# Side-chain replacements in a minibinder against 3-demethoxyubiquinol 3-hydroxylase

The target was 3-demethoxyubiquinol 3-hydroxylase from Alphaproteobacteria, an enzyme of ubiquinone biosynthesis. The site was a mostly helical surface of aliphatic and aromatic side chains, with a few charged groups among them.

Target sequence: MDFKERTLNKERIEEIIRVDHAGEHGATAIYKGTLDILNLYGDEETKRIIKEMAEGEKKHVNEFNKLIKDRSIRPTALLPFWKITGYSLGALSAIYGKQAIMACTEAVEEVIDKHYSNQIEELEESGFEKDLLESIKEFHAEEVEHETIARQEGGEASPFISFFKDVVRFGCRGAIKISEKI

Starting minibinder, 66 residues: MSEAKKARIRLLVVLILIYKKTIKESEEDLKHAGGDWGDFHRSMIKDSKVDLANTQAELAAVKASN

The predicted pose of the binder on its target:
């Protein structure tokens, strides 16, 4: 493997960590926005479910914060927009109640599910970064659990809820693609 | 209170929280940003402060209405 190929592989690992770092902060912001509104207007059952998911995200955020620091990786310049947009999405969805909250969560987790699945396949093929691969596998399994819970708790989607989920998926995919580069 | 009024109040409260979050995050990032990014954050803070003030005034007006 020549120097350029090794440098390109290192750059790709940094892109992976950078975008995952942004995504975990975005997910945390979504839950924070949702919980802020649930504390004001929501029912205790929905609040308990979302609070448990939010607690689970702390481990993910902490791991990627550590990787950014330990490897001297530049965080995405878009990190404040992930946090603001995530908070806004979570808070706005919560106005419309449990179905909208769970639809938002399901749509976001579905994008993360596919995103992590692609990264796992890429890391397994490379043979590098076994510790990162194991962390991402663990986090992926937890996000799939969140996706499943959100799907079950959200129930049957109306046409409006289905459109809302499509908008969320499109936005998340775009944000991920941009944050890999910036 | 009517359901429409309740829904409007909830939306205004959410917008207030969003504008406050926007100001907080942009002020923090401004500490490390320069050039075009610094200008962007300064503009975001300025606009969000205006929107926050207008939204707070609208919330007060809605709460005072019948």
């Amino acid at each position: 493997m020549d120097f350029k190929e090794r440098t390109l592989n290192k750059e790709r690992i940094e892109e992976i960590i950078r975008v995952d770092h942004a995504g975990e902060h975005g997910a945390t912001a979504i839950y924070k926005g949702t919980l802020d509104i649930l504390n004001l207007y929501g029912d205790e059952e929905t609040k308990r479910i979302i609070k448990e998911m939010a607690e689970g995200e702390k481990k993910h955020v902490n791991e990627f914060n550590k990787l950014i620091k330990d490897r001297s990786i530049r965080p995405t310049a878009l990190l404040p927009f992930w946090k603001i947009t995530g908070y806004s999405l979570g808070a706005l969805s919560a106005i419309y109640g449990k179905q909208a909250i769970m639809a938002c969560t399901e749509a976001v987790e579905e994008v993360i599910d596919k995103h992590y699945s692609n990264q796992i396949e890429e890391l397994e093929e490379s043979g590098f970064e076994k510790d990162l691969l194991e962390s991402i596998k663990e986090f992926h399994a937890e996000e799939v659990e969140h996706e499943t819970i959100a799907r079950q708790e959200g129930g049957e989607a109306s046409p409006f809820i289905s459109f809302f989920k499509d908008v969320v998926r499109f936005g998340c995919r775009g944000a991920i693609k941009i944050s890999e580069k910036i | 209170m009517s359901e429409a009024k309740k829904a409007r109040i909830r939306l205004l409260v959410v917008l207030i929280l969003i504008y406050k979050k926007t100001i907080k995050e942009s002020e923090e990032d401004l500490k490390h940003a320069g050039g075009d990014w610094g200008d962007f954050h300064r503009s975001m803070i300025k606009d969000s402060k205006v929107d926050l003030a207008n939204t707070q005034a609208e919330l007060a007006a809605v709460k005072a209405s019948n």

In the starting model, binder helix 1 supplied most of the interface. Its R10 lay against target Y41, and its V14 met a hydrophobic cluster of target I37, A91, L92 and I95. Binder L17, I18 and K21 gathered around target Y87, while binder T22, E25 and D29 continued along target I84, K83 and P80. From binder helix 2, W37 and F40 both reached target F81.

All structures and binding outcomes described here came from computation rather than experiment. Each candidate was made from the best design so far and compared with it.

## Candidate 1: D29A

Binding was evaluated for D29A, which was predicted to help greatly. The aspartate in binder helix 1 had rested against target P80, and alanine kept that contact. A proline ring offers a carboxylate neither a countercharge nor a hydrogen-bond donor, so alanine probably preserved the packing without the cost of partly burying a charge. D29A was carried forward.

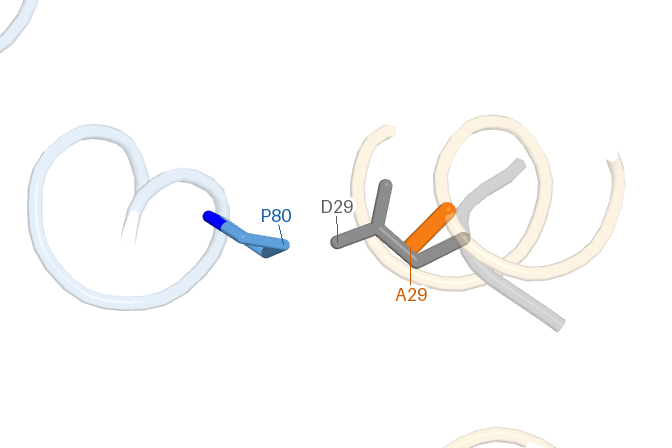
D29A beside target P80, with the old side chain in gray, the new one in orange and target residues in blue. Here and below, any dashes link polar atoms that lie close in one sampled model; the description keeps to bonds found in a majority of the models.

## Candidate 2: T22F

Relative to the best design so far, T22F was predicted to be highly detrimental to binding. T22 in binder helix 1 had sat against target I84, whereas the phenylalanine variant could not be placed reliably on the target. Although phenylalanine suits an isoleucine neighbour chemically, its ring may have been too large for the space between the helices. T22 was retained.

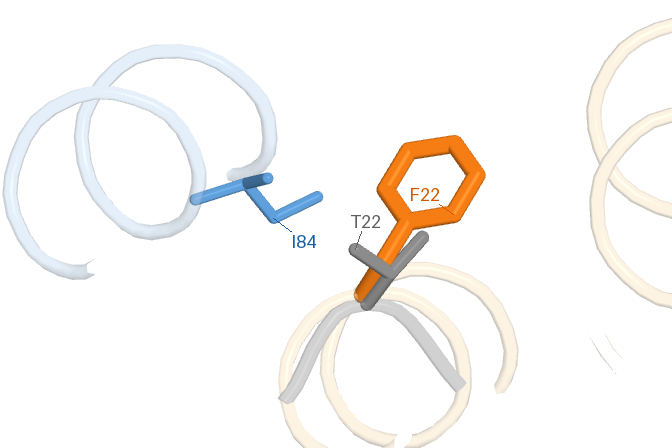
T22F shown with target I84.

## Candidate 3: R10V

In the predictions, the R10V variant performed far worse than the best design so far. Valine still contacted target Y41, as arginine had, but farther along helix 1, binder L17 lost its packing against target Y87. Arginine can lay a long chain and a flat, charged tip along an aromatic ring. A short, branched side chain may have reached Y41 only with a shift of the helix. The replacement was dropped.

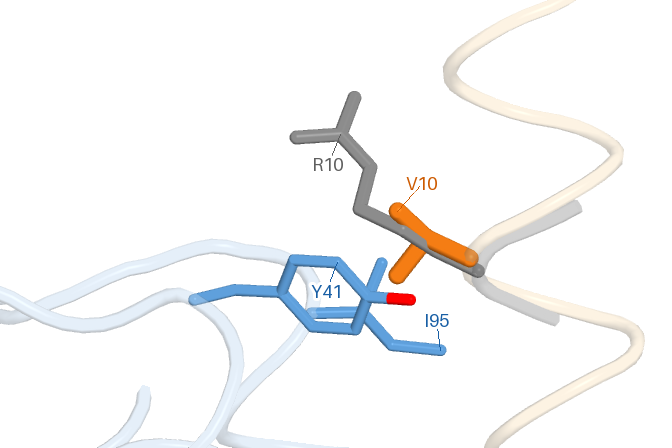
R10V shown with target Y41 and I95.

## Candidate 4: W37L

The W37L variant was predicted to bind about as well as the best design so far. The tryptophan in binder helix 2 had contacted target A77 and F81, and leucine kept only F81. The reach of the large indole ring to A77 therefore seemed to add little. With no advantage to the replacement, W37 stayed.

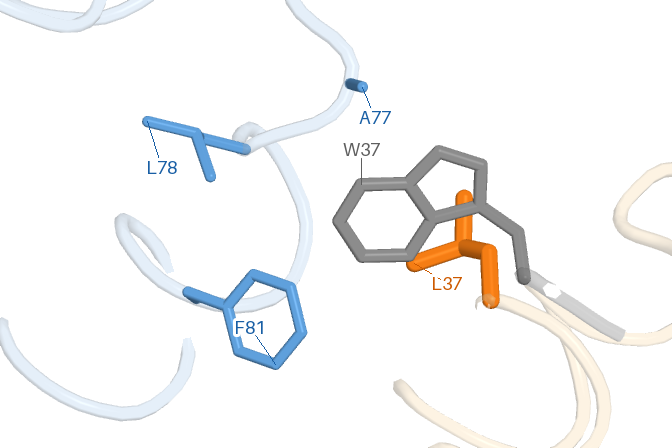
W37L shown with target A77, L78 and F81.

## Candidate 5: W37M

When W37M was introduced, the computed verdict for binding was essentially no change. Methionine made no persistent contact with the target, giving up both A77 and F81. Together with the leucine result, this suggested that binder position 37 contributed little, at least among these hydrophobic side chains. W37 was again retained.

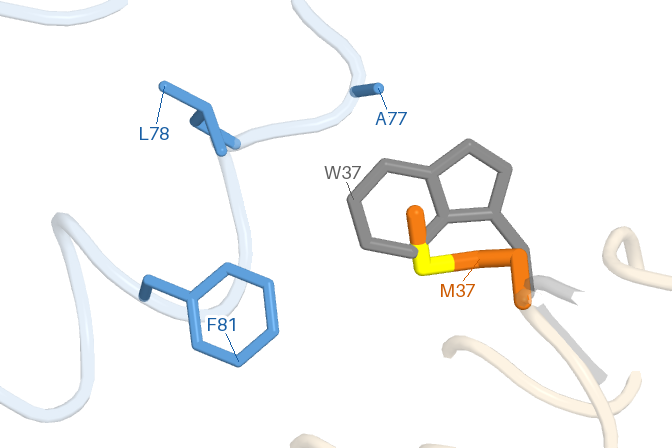
W37M shown with target A77, L78 and F81.

## Candidate 6: L17E and I18M

Binding was evaluated for L17E with I18M, a pair predicted to hurt it severely. In the middle of binder helix 1, L17 had contacted target Y87, and I18 had contacted target Y87, S88 and L92. The variant yielded no dependable model of the complex. A charge on this largely nonpolar face could have been responsible, as could the exchange of a branched side chain for a flexible one, but the effects were not separated. Neither replacement was kept.

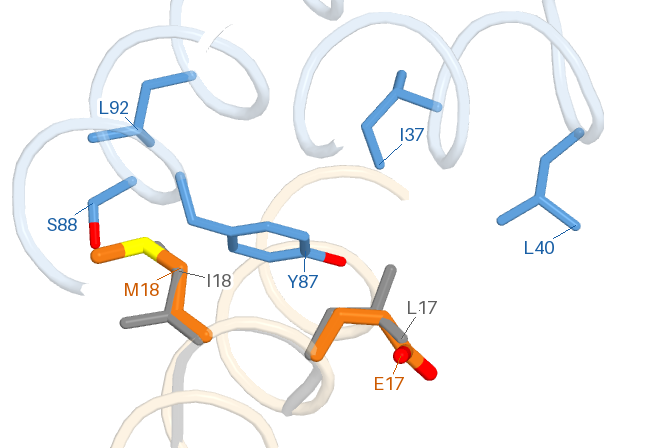
L17E and I18M, laid onto the earlier design's pose, with target I37, L40, Y87, S88 and L92.

## Candidate 7: I18Q

I18Q was expected to be strongly detrimental to binding relative to the best design so far. Binder I18 had fitted against target Y87, S88 and L92, and with glutamine there the binding arrangement became uncertain. An amide buried in such surroundings would probably give up hydrogen bonds to water without finding enough new partners. I18 was retained.

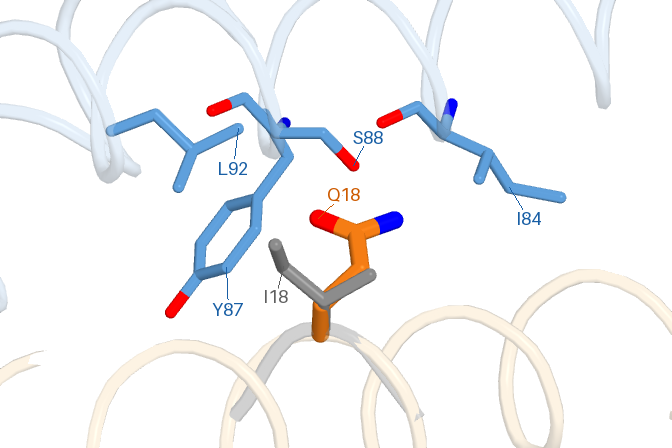
I18Q, laid onto the earlier design's pose, with target I84, Y87, S88 and L92.

## Candidate 8: V14W and K21Q

Against the target, the variant with V14W and K21Q was computed to perform far worse than the best design so far. Binder V14 had occupied the cluster of target I37, A91, L92 and I95, while binder K21 had lain along target K83 and Y87. No reliable placement emerged for the variant. Crowding by tryptophan was a plausible cause, although a contribution from glutamine could not be excluded. Both replacements were discarded.

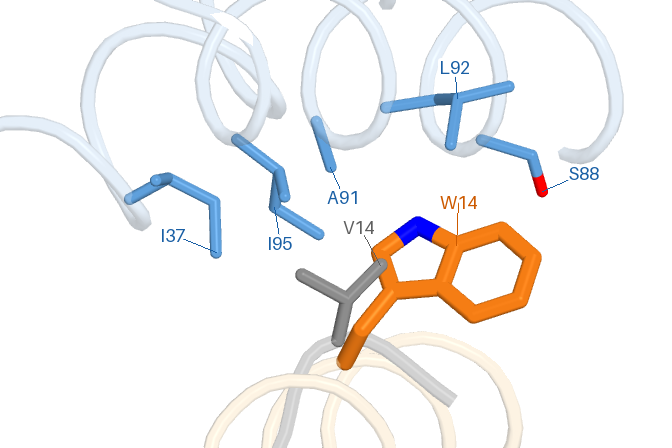
V14W shown with target I37, S88, A91, L92 and I95.

## Candidate 9: R10E and L11K

The variant with R10E and L11K was predicted to bind the target worse. Glutamate at binder position 10 maintained contact with target Y41. Binder L11 had only grazed target L92 and I95, and lysine there made no lasting contact. The loss might have reflected the charge reversal at position 10, the removal of a nonpolar group beside the target's hydrophobic cluster, or both. The pair was not carried forward.

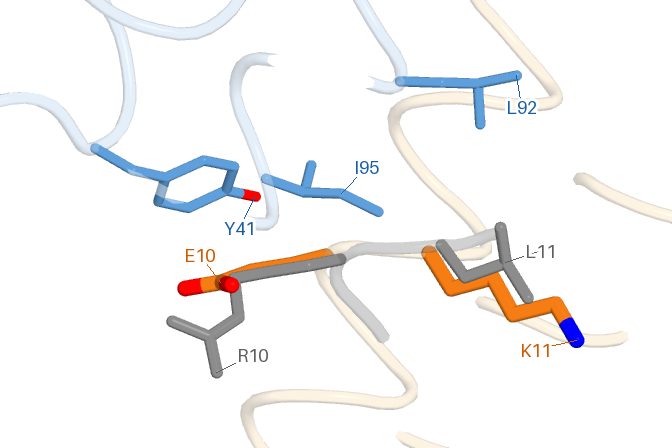
R10E and L11K shown with target Y41, L92 and I95.

## Candidate 10: R10F

When R10F was introduced, the predicted verdict for binding was a large impairment. Binder R10 had leaned on target Y41, but the phenylalanine variant had no well-defined position on the target. Aromatic rings can pair favorably, yet a rigid ring close to the backbone may have been unable to follow the path of a flexible arginine. R10 stayed.

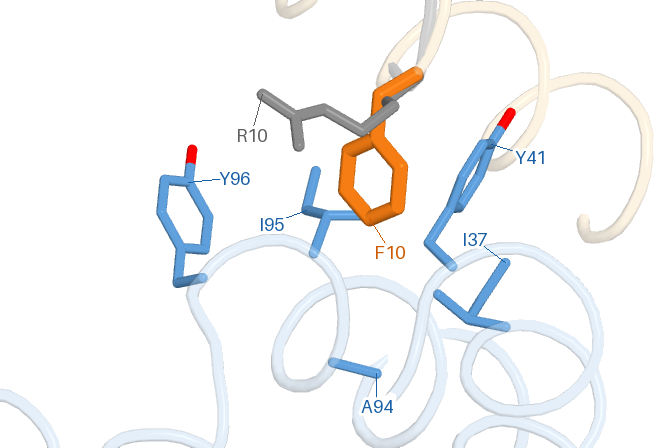
R10F, laid onto the earlier design's pose, with target I37, Y41, A94, I95 and Y96.

## Candidate 11: V14L

Binding was evaluated for V14L, which hurt it greatly in the prediction. Leucine retained valine's contacts with target A91, L92 and I95 but lost target I37. Elsewhere, binder L17 lost its packing against target Y87, as did binder W37 and F40 against target F81. These distant changes suggested that even one extra carbon at this position could tilt the binder on the site. The replacement was dropped.

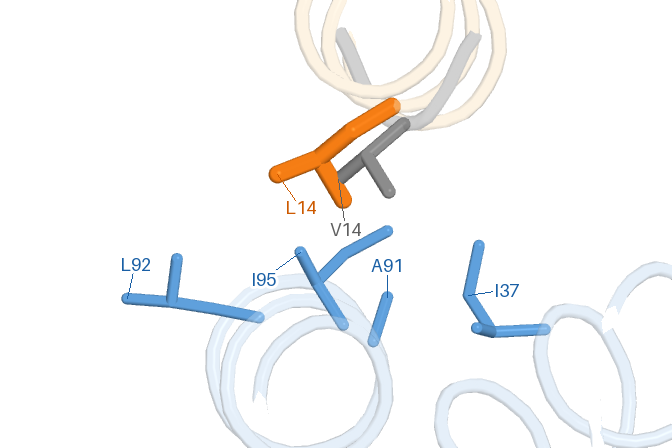
V14L shown with target I37, A91, L92 and I95.

## Candidate 12: L17V

Relative to the best design so far, L17V was modelled as highly detrimental to binding. Binder L17 had rested on target Y87, whereas valine merely brushed target I37 and Y87. The salt bridge between binder E25 and target K83 also disappeared, along with the packing of binder W37 against target F81. Valine is shorter than leucine and branches nearer the backbone, which may have changed how helix 1 was seated. L17 was retained.

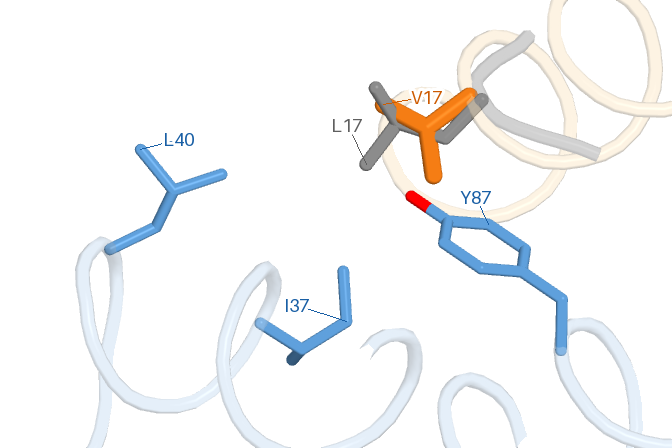
L17V shown with target I37, L40 and Y87.

## Candidate 13: V13I and V14M

The variant with V13I and V14M performed far worse in the calculations than the best design so far. Binder V13 had made only glancing contact with target L40 and Y41, while binder V14 sat among target I37, A91, L92 and I95. The new complex could not be modelled with confidence. The outcome fitted the earlier losses with larger residues at position 14, although V13I might also have contributed. Neither replacement was kept.

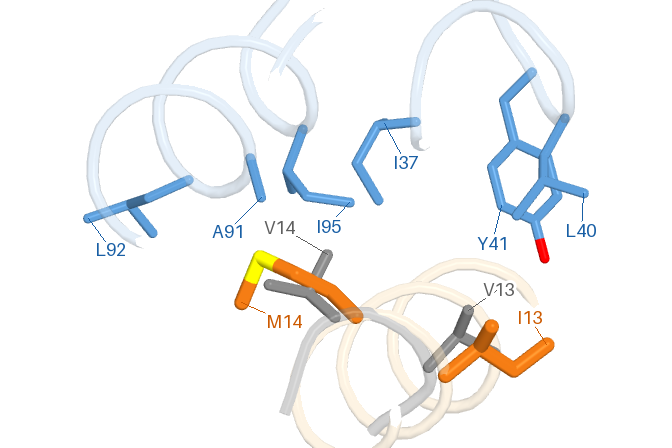
V13I and V14M shown with target I37, L40, Y41, A91, L92 and I95.

## Candidate 14: K21Y

The K21Y variant was predicted to bind the target far better. The lysine in binder helix 1 had contacted target K83 and Y87. Tyrosine kept both and added target K32 and I84, although binder L17 lost its packing against Y87. The ring probably offered a broad surface to the nonpolar residues and the lysine stems, while the replacement also removed a positive charge from beside those target lysines. K21Y was carried forward with D29A.

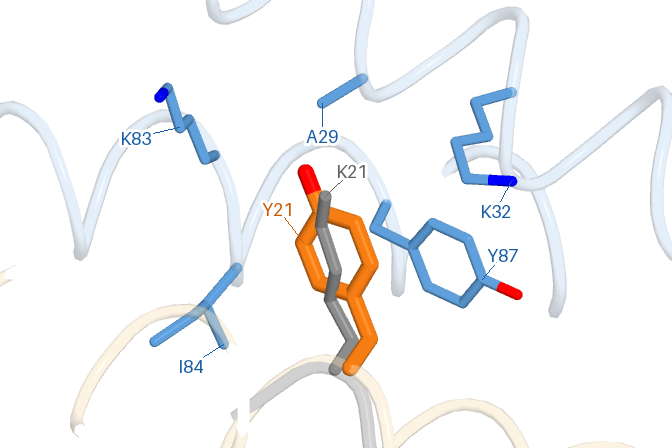
K21Y shown with target A29, K32, K83, I84 and Y87.

## Candidate 15: V13Y and Y21L

When V13Y and Y21L were introduced, the computed verdict for binding was a severe impairment. Tyrosine at binder position 13 did not maintain even valine's light contact with target L40 and Y41. Leucine at binder position 21 kept target Y87 but gave up K32, K83 and I84, and binder I18 lost target L92. The reduced coverage at position 21 offered a likely explanation, but it was not tested apart from V13Y. Both replacements were discarded.

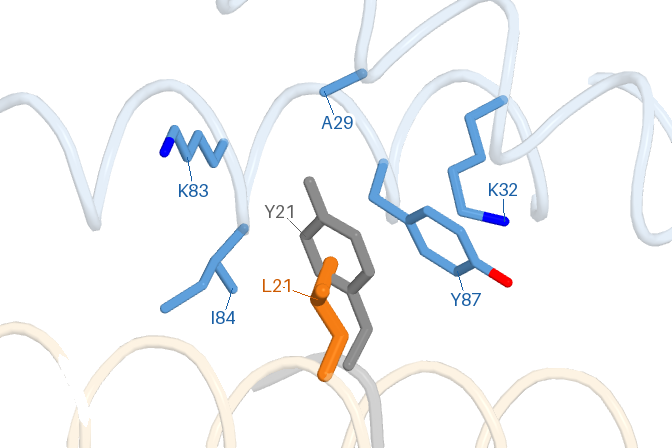
Y21L shown with target A29, K32, K83, I84 and Y87.

## Candidate 16: V14A and F40A

Together, V14A and F40A were predicted to be beneficial for binding relative to the best design so far. Both reduced direct contact: binder A14 lost target A91 and only skimmed I37, L92 and I95, while binder A40 in helix 2 kept just a light touch on target F81. However, new packing appeared between binder L11 and target I95, binder I18 and target A91, and binder W37 and target L78. Smaller side chains may have let neighbouring residues settle closer, though neither replacement could be credited alone. Both were carried forward.

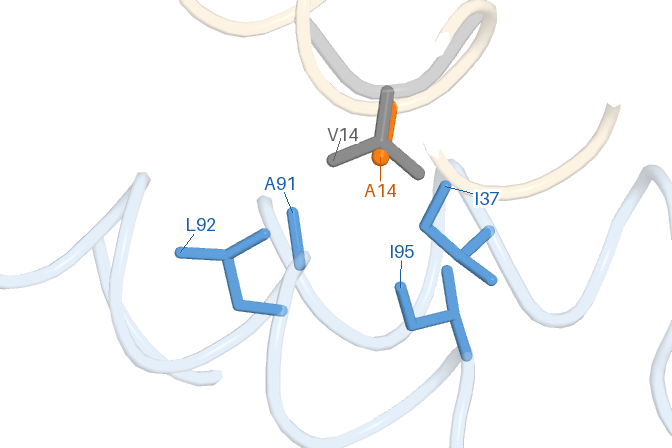
V14A shown with target I37, A91, L92 and I95.

## The design with V14A, K21Y, D29A and F40A

Candidate 16 was the best design overall. Its interface was modelled with confidence, and it was predicted to bind far better than the starting design.

Final sequence: MSEAKKARIRLLVALILIYKYTIKESEEALKHAGGDWGDAHRSMIKDSKVDLANTQAELAAVKASN

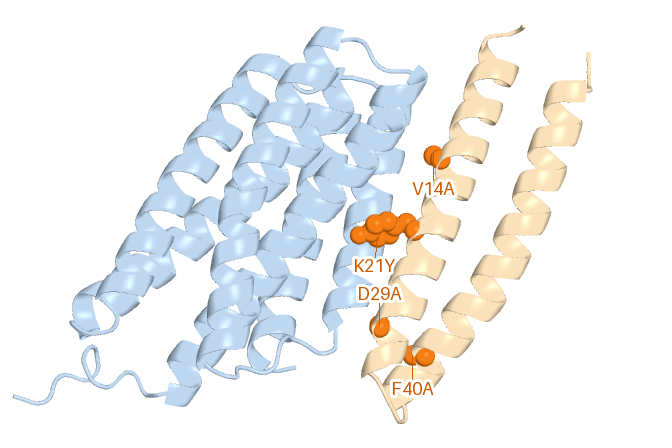
The whole final complex, with the target in pale blue, the binder in pale orange and side chains that differ from the start as orange spheres.

The predictions favored a closely fitted, largely nonpolar face on binder helix 1. At its center, L17 and I18 supplied aliphatic packing around target Y87, and aromatic Y21 spanned target K32, K83, I84 and Y87. Toward one end, the preferred binder residues were a compact T22 against target I84 and a small, uncharged A29 against target P80, with E25 forming a salt bridge to target K83. Toward the other, they were a long, flexible R10 against target Y41 and I95, a nonpolar L11, and a residue no larger than valine at position 14. Binder helix 2 covered target F81 through W37, H41 and M44 and appeared more tolerant, accepting leucine or methionine at position 37 and, alongside V14A, alanine at position 40.

The predictions disfavored added bulk at binder positions 14 and 22, a polar amide at 18, a shorter branched residue at 17, and valine or phenylalanine at 10. They also argued against aspartate facing target P80 and lysine beside target K83. Overall, they favored small side chains where the helices appeared to approach closely, and an aromatic ring at position 21, where the target had room for one.